# A nanobody against a zinc-binding domain protein from Setaria

The starting design is a 115-residue nanobody that sits against a helix of its target, a reverse transcriptase zinc-binding domain-containing protein from Setaria. Every structure and binding effect here comes from computation, not experiment.

Target: MAIHCYNCVLCNGAVEESMFHLFFTCQFSEVCWEYLGIVWNTTAQPTDMVIEAKQNFGSSAFREIMITGCWGIWCHRNAIIFDSAGISLVTWKATFREELSNTIIRAKPSLKAFLNPWLCNLN

Starting nanobody: QVQLQESGGGLVQAGGSLRLSCAASGSLAGVKSMTWYRQAPGKQREWVATMTKNDITYYASSVEGRFTLSRDNAKNTVYLQMNSLKPEDTAVYYCNLIKADVRYWGQGTQVTVSS

Computed backbone of the complex, before any changes:
């Protein structure tokens, strides 16, 4: 069974899409993480990557921020493929901020206390 | 190990310009990204701009159109040209880079924009 594989739309088709490339090694995604202050050690196993990045980020909010970042990347990739959108950091930022705001609404008080000012200070 | 040294900060009047330099102790070859952050007193550090290894640049909305990233590989130096400076740009500016998946930071350079 052959499945049609797409090149990554977030790096202008420079490499074949894989989930690892999409989230962690694509130049667009790397800028997204840089914006959030997250660094990935892509030579480590995936679980170790997350452990190291969490430790280096230094906040208990790391998981919420990381998951929301990934969600934004996924949504942006889908918008390009299915809705003919262009590559846009501004669009990804908007998606990220909206989803994180929704997460904050349901968050326990200590997490709200960290995330609200953190999100307000994002450029 | 990569050491980074920022320079070029100082006092400038609003509307003025400064060029910050970030000199690396080694080659910029293999650098994944080079980023400037800034931190004003009492505020969180905020992202300013990133240059990818393929020289694609991204800027925070507050600085886009006013700030420009560039680099000089022969001097192992990244530059941030800051034009039309505003008092709100007053901060300590930090460069960093990622090489071999390790992030390296400079010590920062003070930029003060008076009204």
């Amino acid at each position: 069974m052959a499945i049609h594989c797409y090149n990554c739309v977030l790096c202008n088709g420079a490499v074949e899409e894989s989930m690892f490339h999409l989230f962690f090694t694509c130049q667009f995604s790397e800028v997204c993480w840089e914006y959030l202050g997250i660094v990935w050690n892509t030579t480590a196993q995936p679980t170790d990557m997350v452990i190291e990045a969490k430790q280096n980020f230094g906040s208990s909010a790391f998981r919420e921020i990381m998951i929301t970042g990934c969600w934004g990347i996924w949504c942006h990739r889908n918008a390009i493929i299915f809705d003919s959108a262009g590559i846009s950091l501004v669009t990804w930022k908007a998606t990220f901020r909206e989803e994180l705001s929704n997460t904050i609404i349901r968050a326990k008080p200590s997490l709200k206390a960290f995330l609200n000012p953190w999100l307000c200070n994002l450029n | 190990q990569v050491q980074l040294q920022e320079s070029g900060g100082g006092l400038v009047q609003a509307g003025g310009s400064l060029r910050l330099s970030c000199a690396a102790s080694g080659s910029l070859a293999g650098v994944k990204s080079m980023t400037w952050y800034r931190q004003a007193p009492g505020k969180q550090r905020e992202w300013v701009a990133t240059m990818t290894k393929n020289d694609i640049t991204y800027y925070a909305s507050s600085v886009e159109g006013r700030f420009t990233l560039s680099r000089d590989n022969a001097k192992n130096t990244v530059y941030l040209q800051m034009n039309s400076l505003k008092p709100e740009d007053t901060a300590v500016y930090y460069c960093n880079l990622i090489k071999a998946d390790v992030r390296y930071w400079g010590q920062g350079t003070q930029v003060t924009v008076s009204s």

Numbering runs sequentially along each chain, not by an antibody scheme, and mutations are always in the nanobody.

The target helix presents Gln27, Glu30, Val31 and Glu34. The nanobody's CDR1 forms a salt bridge from Lys32 to Glu30 and a hydrogen bond from Thr35 to Glu34. In CDR2, Thr52 bonds to Gln27, while Thr50 and Tyr58 cover Val31. CDR3 bridges Arg103 to Glu34 and extends Asp101 to a neighbouring target loop. The framework contributes too, with Trp47 against the target's Tyr35 and Leu89.

## The helix face and the neighbouring loop

We begin with p.Lys32His + p.Thr52Phe + p.Asp101His. Lys32 pairs with target Glu30, Thr52 bonds to target Gln27, and Asp101 meets target Asn41 and Thr42.

This variant is predicted to bind more tightly and becomes the current lead. His32 hydrogen-bonds to the target's Glu30, Phe52 spreads over Gln27, Glu30 and Val31, and His101 rests against Thr43. Nanobody Trp47 also reaches target Val31. Better burial of that valine may explain the gain, though we cannot divide the credit among the mutations.

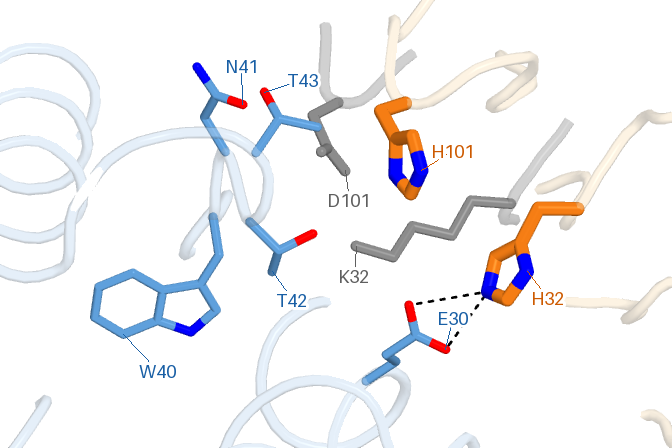
The sites of p.Asp101His and p.Lys32His, with old side chains gray, new ones orange, and target Glu30, Asn41, Thr42 and Thr43 blue. Only one of the repeated predictions is pictured each time, with dashes for its possible hydrogen bonds; the text goes by what most predictions agree on, which may be fewer bonds.

Next comes p.Thr35Lys + p.Tyr58Leu + p.His101Met. In the current lead, Thr35 grazes target Glu34, Tyr58 covers target Phe28, Val31 and Leu89, and His101 meets target Thr43.

Predicted binding is far weaker, and the nanobody docks differently. Lys35 forms salt bridges with the target's Glu30 and Glu34, Leu58 moves to Val39 and Asn56, and Met101 lands on Phe28 and Val31. The new charge pairs apparently cannot make up for the lost arrangement.

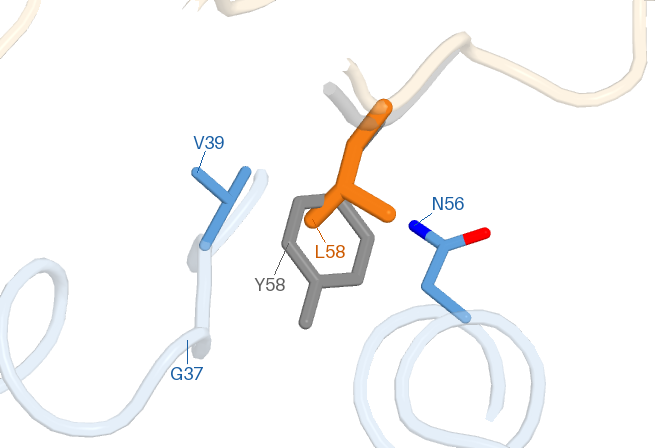
Here p.Tyr58Leu appears near target Gly37, Val39 and Asn56, with the old binder laid onto the new pose.

## CDR2 and the patch around target Val31

Consider p.Phe52Leu + p.Asn54Ser + p.Tyr58Val. The two aromatic residues both touch target Val31, and Asn54 hydrogen-bonds to target Gln27.

The variant is predicted to bind much more weakly, with no reliable placement on the target. Leucine and valine are hydrophobic, but probably cover less of the helix than the rings they replace.

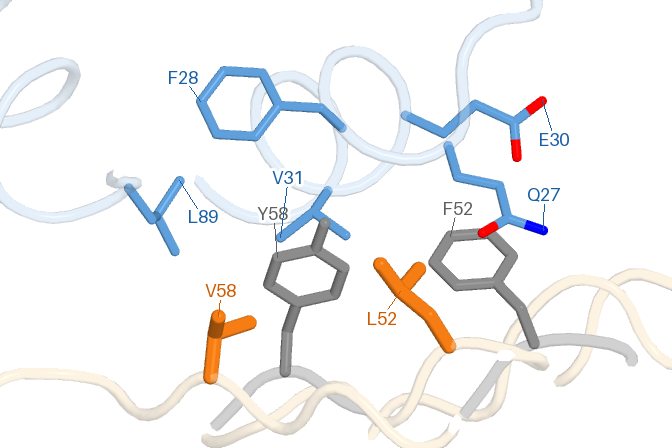
The sites of p.Phe52Leu and p.Tyr58Val, with target Gln27, Phe28, Glu30, Val31 and Leu89.

In p.Thr50Trp + p.Ile56Ser + p.His101Tyr, we change Thr50, which brushes target Val31 and Glu34, Ile56, which brushes target Gln27, and the histidine against target Thr43.

The prediction is for much weaker binding, and the pose is uncertain. Tryptophan may crowd the helix at position 50, where a light contact need not mean spare room.

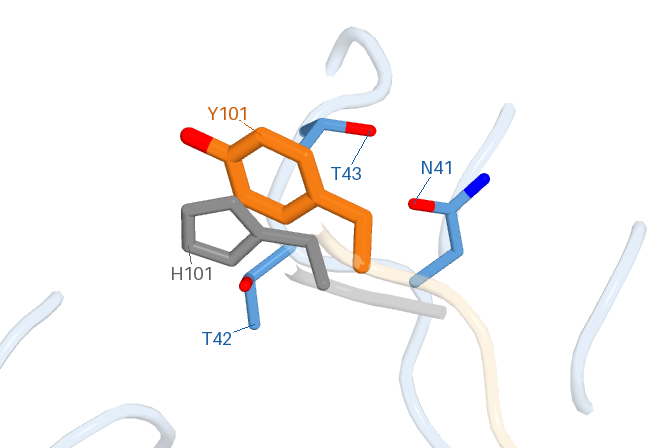
The p.His101Tyr mutation in the lead's pose, near target Asn41, Thr42 and Thr43.

Now take p.Tyr58Lys + p.Ile98Val + p.Arg103Lys. Tyr58 lies on the hydrophobic patch. In CDR3, Ile98 skims target Glu34, while Arg103 pairs with that glutamate and leans on target Val39.

This combination is expected to bind far more weakly and finds no dependable pose. The CDR3 mutations are conservative, so suspicion falls on Lys58, which would bring a charge to a nonpolar surface.

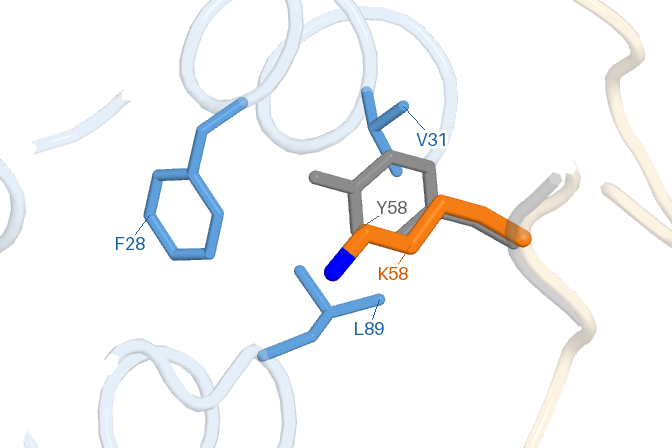
The p.Tyr58Lys mutation in the lead's pose, facing target Phe28, Val31 and Leu89.

With p.Thr50Ile + p.Phe52Ile + p.Arg103Lys, both CDR2 mutations replace neighbours of target Val31, and the arginine paired with target Glu34 again becomes lysine.

Modelled binding is much weaker, and the placement cannot be trusted. A branched isoleucine may fit the helix less well than flat Phe52, and Ile50 has no hydroxyl to offer the nearby glutamate.

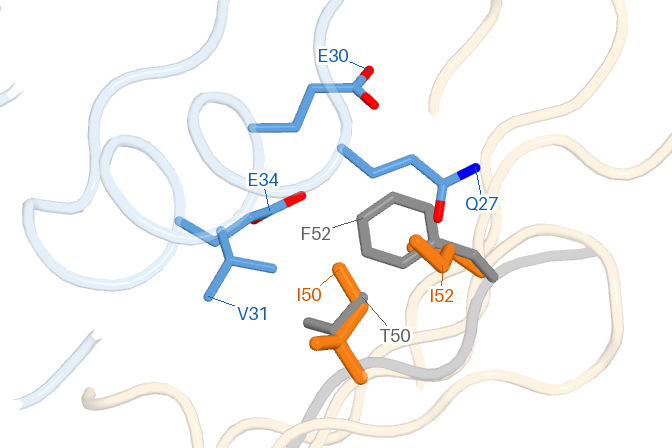
Both p.Phe52Ile and p.Thr50Ile in the lead's pose, with target Gln27, Glu30, Val31 and Glu34.

## Around target Gln27 and Glu30

The variant p.His32Lys + p.Phe52Tyr + p.His101Asp restores the starting residues where histidines touch target Glu30 and Thr43. It also adds a hydroxyl to the ring spanning target Gln27, Glu30 and Val31.

It is predicted to bind far more weakly. Lys32 regains its salt bridge with target Glu30 and bonds to the backbone of target Thr25. Tyr52 bonds to the target backbone at Gln27 and Val31, and Thr35 to target Glu34. However, Tyr52 leaves Glu30, Asn54 loses Gln27, and Asp101 only skims the loop. The new bonds may not repay the cost of stripping water from these polar groups.

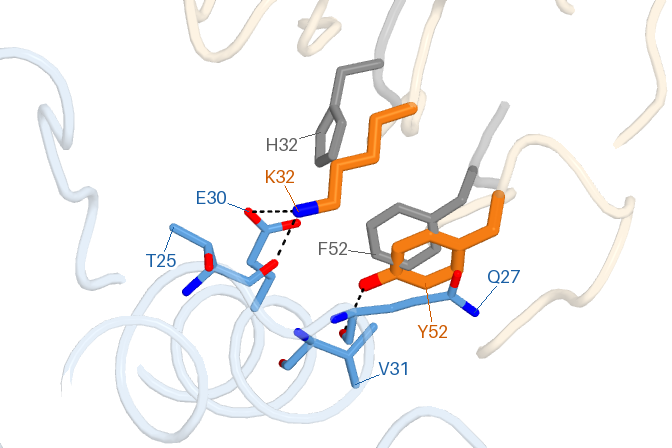
The sites of p.Phe52Tyr and p.His32Lys, with target Thr25, Gln27, Glu30 and Val31.

We turn to p.His32Trp + p.Tyr58Leu + p.His101Gln, which replaces the residues facing the target's Glu30, hydrophobic patch and Thr43, respectively.

Much weaker binding is predicted, with no settled pose. Tryptophan may be too bulky to reproduce the histidine's hydrogen bond, and Leu58 again gives up an aromatic surface.

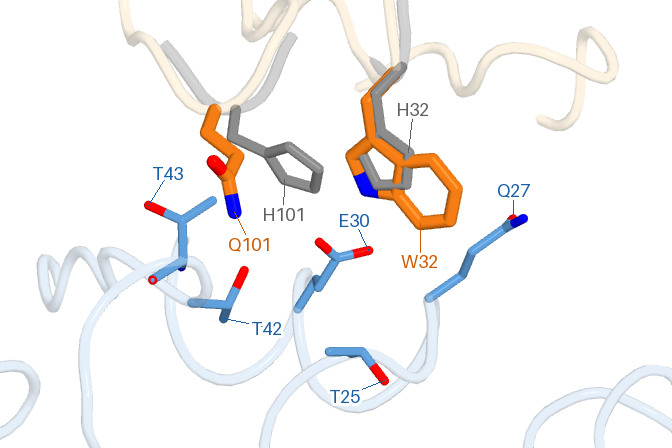
Both p.His32Trp and p.His101Gln in the lead's pose, with target Thr25, Gln27, Glu30, Thr42 and Thr43.

## Around target Glu34

In p.Thr35Val + p.Phe52Leu + p.Arg103Asp, Thr35 and Arg103 are both neighbours of target Glu34, and Phe52 is the ring over target Val31.

The nanobody is predicted to bind far more weakly, and its position is unresolved. Asp103 could repel the glutamate, while Val35 cannot hydrogen-bond to it through its side chain. Losing Phe52 may add to the cost.

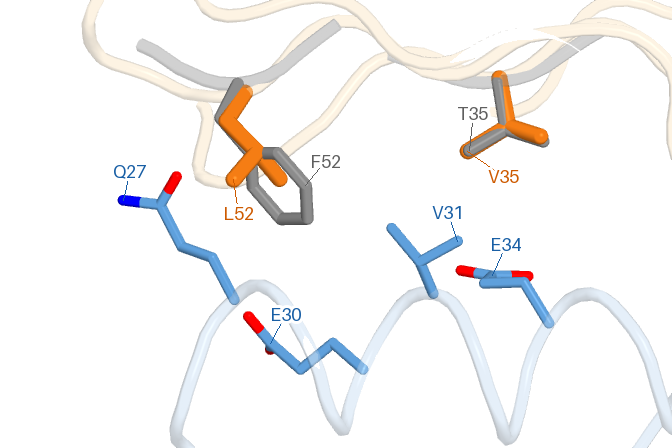
Both p.Phe52Leu and p.Thr35Val in the lead's pose, with target Gln27, Glu30, Val31 and Glu34.

All of p.Thr35Ser + p.Ile98Leu + p.Arg103Tyr falls near target Glu34, which Thr35 and Ile98 touch lightly and Arg103 holds in a salt bridge.

Here the computed binding is much weaker, without a credible pose. The variant removes a positive charge beside an acidic surface, which might matter, but the contacts do not identify the cause.

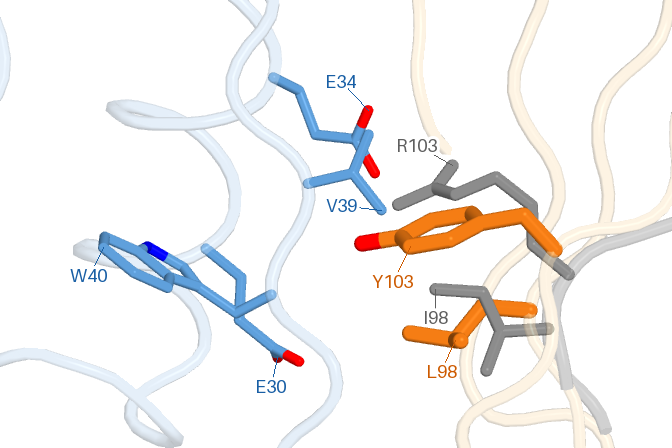
Both p.Arg103Tyr and p.Ile98Leu in the lead's pose, with target Glu30, Glu34, Val39 and Trp40.

Then comes p.Thr35Pro + p.Ile56Met + p.His101Phe. The old residues graze target Glu34, graze target Gln27 and rest on target Thr43, respectively.

This variant is expected to bind much more weakly and cannot be placed with confidence. Proline lacks a backbone NH and could disturb the strand leaving CDR1. Phe101 keeps a ring but loses the polarity that may suit the threonine-bearing loop.

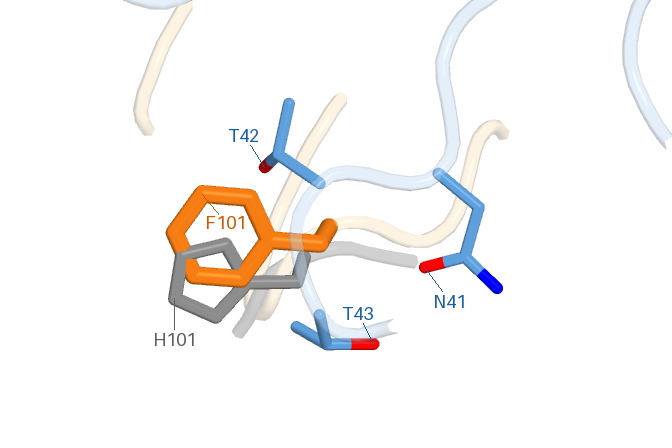
The p.His101Phe mutation in the lead's pose, beside target Asn41, Thr42 and Thr43.

## The margins of the helix

The variant p.Phe52Leu + p.Ile56Val + p.Ile98Ser shrinks the residue over target Val31, along with the isoleucines that skim target Gln27 and Glu34.

Predicted binding falls sharply. Leu52 keeps the target's Gln27 and Val31 but loses Glu30, Val56 makes no consistent contact, and Ser98 just reaches Glu30. Nanobody Ser33 and Thr35 gain bonds to target Glu34, while Tyr37 loses its bond there. Trp47 also leaves target Val31, and Asn54 releases target Gln27. This suggests that the fit loosens well beyond the mutated sites.

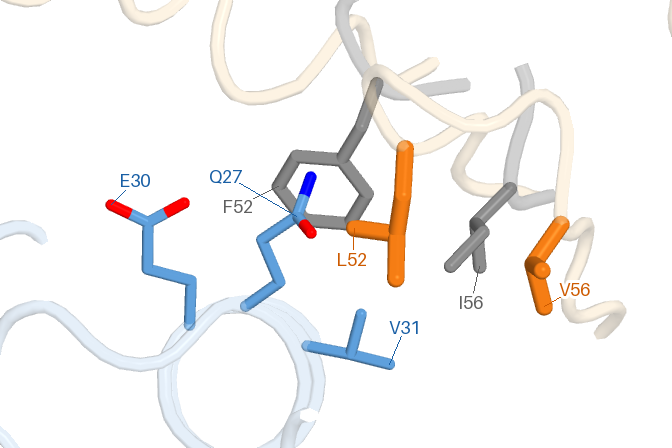
The sites of p.Phe52Leu and p.Ile56Val, with target Gln27, Glu30 and Val31.

With p.His32Arg + p.Asn54Asp + p.Arg103Asn, we replace the hydrogen-bond partners of target Glu30 and Gln27 and the salt-bridge partner of target Glu34.

The result is predicted to bind far more weakly, and no convincing pose emerges. Arginine complements glutamate in charge, but may be too long for position 32. The overall shift toward negative charge could also hurt.

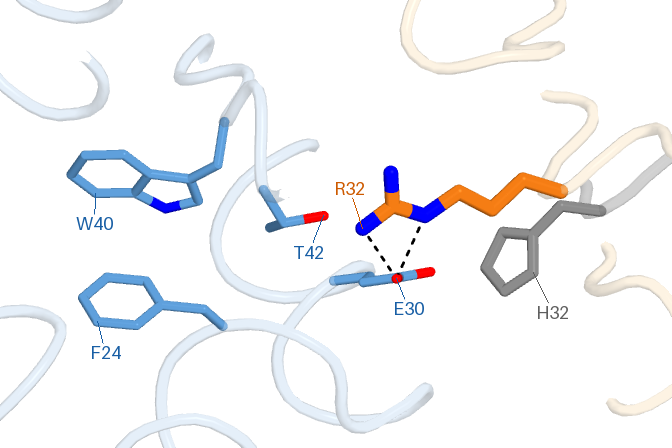
The site of p.His32Arg, with target Phe24, Glu30, Trp40 and Thr42.

Next is p.Leu28Ile + p.Ser33Arg + p.Ile56Thr. Neither Leu28 nor Ser33, both in CDR1, makes lasting contact with the target, and Ile56 only brushes target Gln27.

Tighter binding is predicted, and this becomes the current lead. Arg33 lies against target Glu30 and Glu34 and forms salt bridges with both. These glutamates sit one helical turn apart, a spacing that suits arginine's broad charged tip. Ile28 and Thr56 leave the contacts much as they were, so Arg33 is the likeliest contributor, although it is not tested alone.

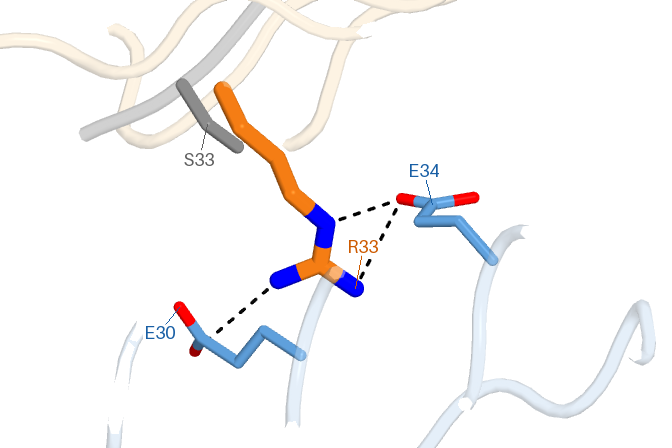
The site of p.Ser33Arg, with target Glu30 and Glu34.

## CDR3 and the loop around target Val39

On that background comes p.Asn54Asp + p.Ile98Tyr + p.Arg103Tyr. Asn54 bonds to target Gln27, Ile98 grazes target Glu34 and Val39, and Arg103 pairs with Glu34 while touching Val39.

The variant is predicted to bind more tightly and takes over as the current lead. Asp54 keeps the bond to target Gln27, Tyr98 skims target Trp40 and Thr42, and Tyr103 lies against target Val39 without the salt bridge. Nanobody Thr35 gains a bond to Glu34 as Tyr37 loses one, and Thr50 settles onto target Val31.

Both Asp54 and Tyr103 appeared earlier in variants predicted to bind much more weakly, so context matters. Perhaps Arg33 now supplies the charge, freeing position 103 to cover the valine.

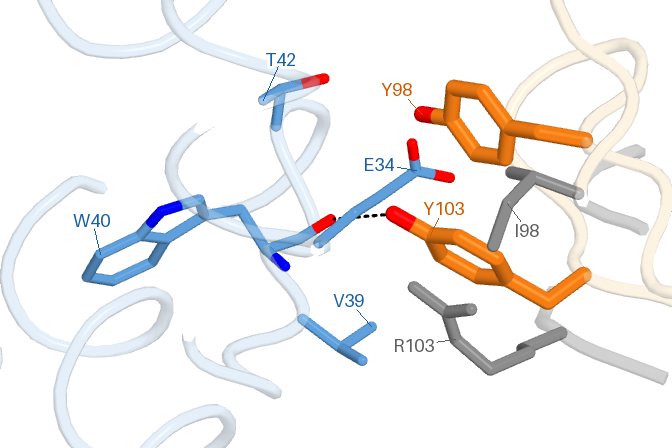
The sites of p.Arg103Tyr and p.Ile98Tyr, with target Glu34, Val39, Trp40 and Thr42.

## CDR1 and CDR2 along the helix

Consider p.His32Asn + p.Arg33Gly + p.Tyr98Ile. His32 bonds to target Glu30, Arg33 engages both glutamates, and Tyr98 lightly touches target Trp40 and Thr42.

Binding is predicted to be far weaker, with the pose in doubt. Glycine removes the salt bridges and may loosen CDR1, probably a serious loss now that position 103 is uncharged.

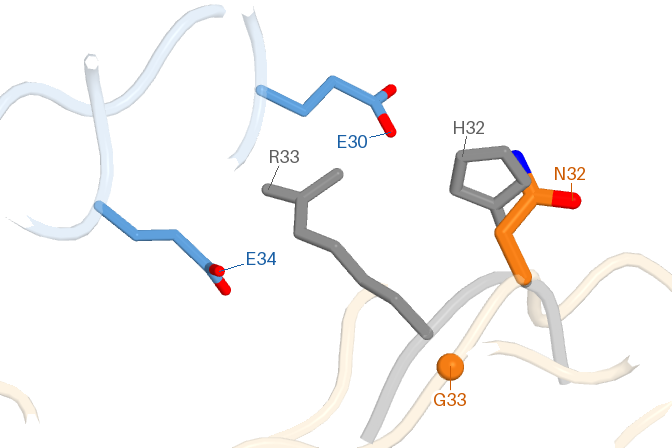
Both p.His32Asn and p.Arg33Gly in the lead's pose, with target Glu30 and Glu34.

In p.Thr35Tyr + p.Asp54Thr + p.Tyr58His, the old residues bond to target Glu34, bond to target Gln27 and cover target Val31, respectively.

The modelled complex binds much more weakly and has no reliable geometry. Tyrosine may not fit threonine's space, and histidine offers the valine a smaller, more polar ring.

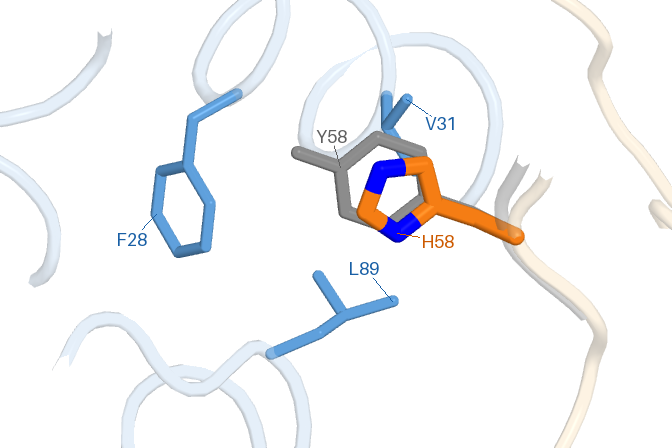
The p.Tyr58His mutation in the lead's pose, near target Phe28, Val31 and Leu89.

Now take p.Arg33His + p.Phe52Ser + p.Thr56Leu. Arg33 bridges the target's glutamates, Phe52 spans its Gln27, Glu30 and Val31, and Thr56 skims its Gln27.

We see much weaker predicted binding and an uncertain placement. Histidine is shorter than arginine and mostly neutral, while serine would leave the helix face exposed. Either could account for the loss.

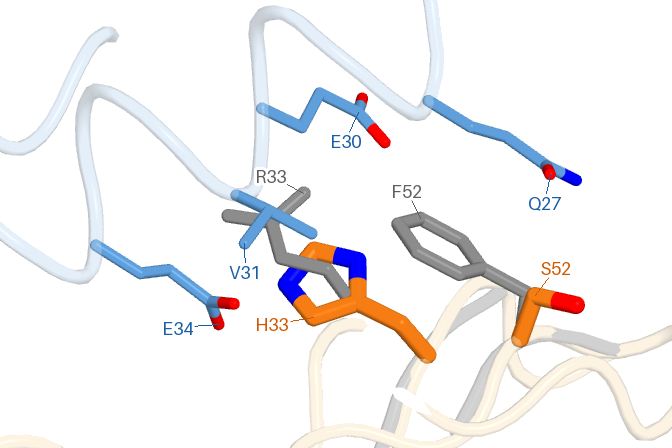
Both p.Arg33His and p.Phe52Ser in the lead's pose, with target Gln27, Glu30, Val31 and Glu34.

The variant p.Phe52Ser + p.Thr56His + p.His101Asn replaces that same ring, the threonine near target Gln27 and the histidine against target Thr43.

It too is predicted to bind far more weakly, with no trustworthy pose. Arg33 is still present, which suggests that its charge cannot compensate for the combined loss of surface.

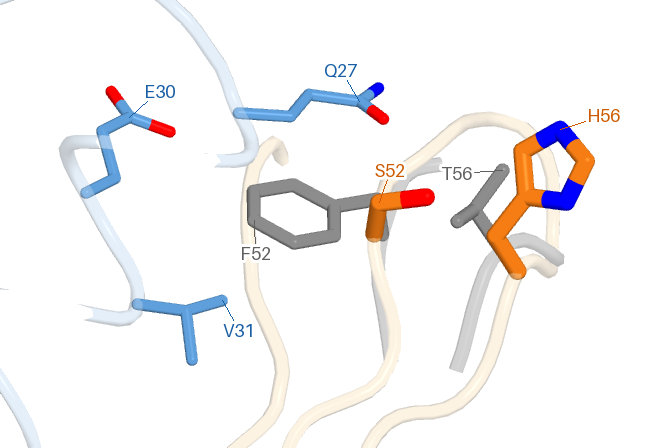
Both p.Phe52Ser and p.Thr56His in the lead's pose, with target Gln27, Glu30 and Val31.

## The whole interface

The best design carries p.Leu28Ile + p.Lys32His + p.Ser33Arg + p.Thr52Phe + p.Asn54Asp + p.Ile56Thr + p.Ile98Tyr + p.Asp101His + p.Arg103Tyr. It is predicted to bind far more tightly than the starting nanobody, and its interface is modelled with confidence.

Final nanobody: QVQLQESGGGLVQAGGSLRLSCAASGSIAGVHRMTWYRQAPGKQREWVATMFKDDTTYYASSVEGRFTLSRDNAKNTVYLQMNSLKPEDTAVYYCNLYKAHVYYWGQGTQVTVSS

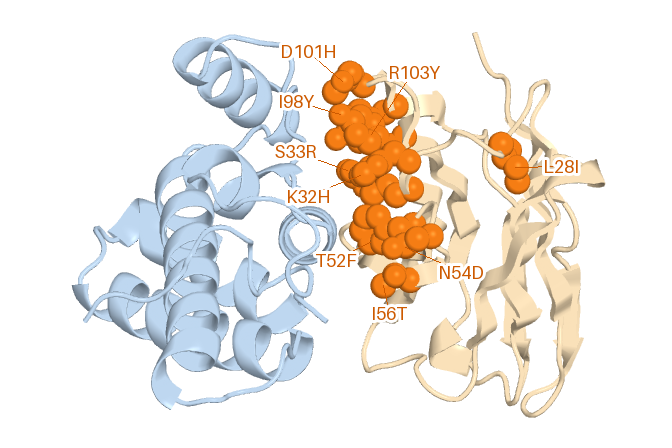
The final complex, with the target pale blue, the nanobody pale orange and side chains that differ from the start as orange spheres.

So what does this target want? Because mutations always come in groups, each preference is an inference. The predictions favor aromatic cover over target Val31, from nanobody Phe52, Tyr58 and Trp47. For target Glu30 and Glu34, they favor a long positive side chain at nanobody position 33, supported by compact hydrogen-bonding residues: His32, Thr35 and Thr50.

At the edges, they favor a hydrogen-bond partner for target Gln27 at position 54, histidine at 101 against target Thr43 and, with Arg33 present, tyrosine at 103 against target Val39.

They argue against replacing the rings at nanobody positions 52 and 58, adding bulk at 32, 35 or 50, and stripping positive charge from around the glutamates. New polar contacts look worthwhile when the close fit along the helix survives.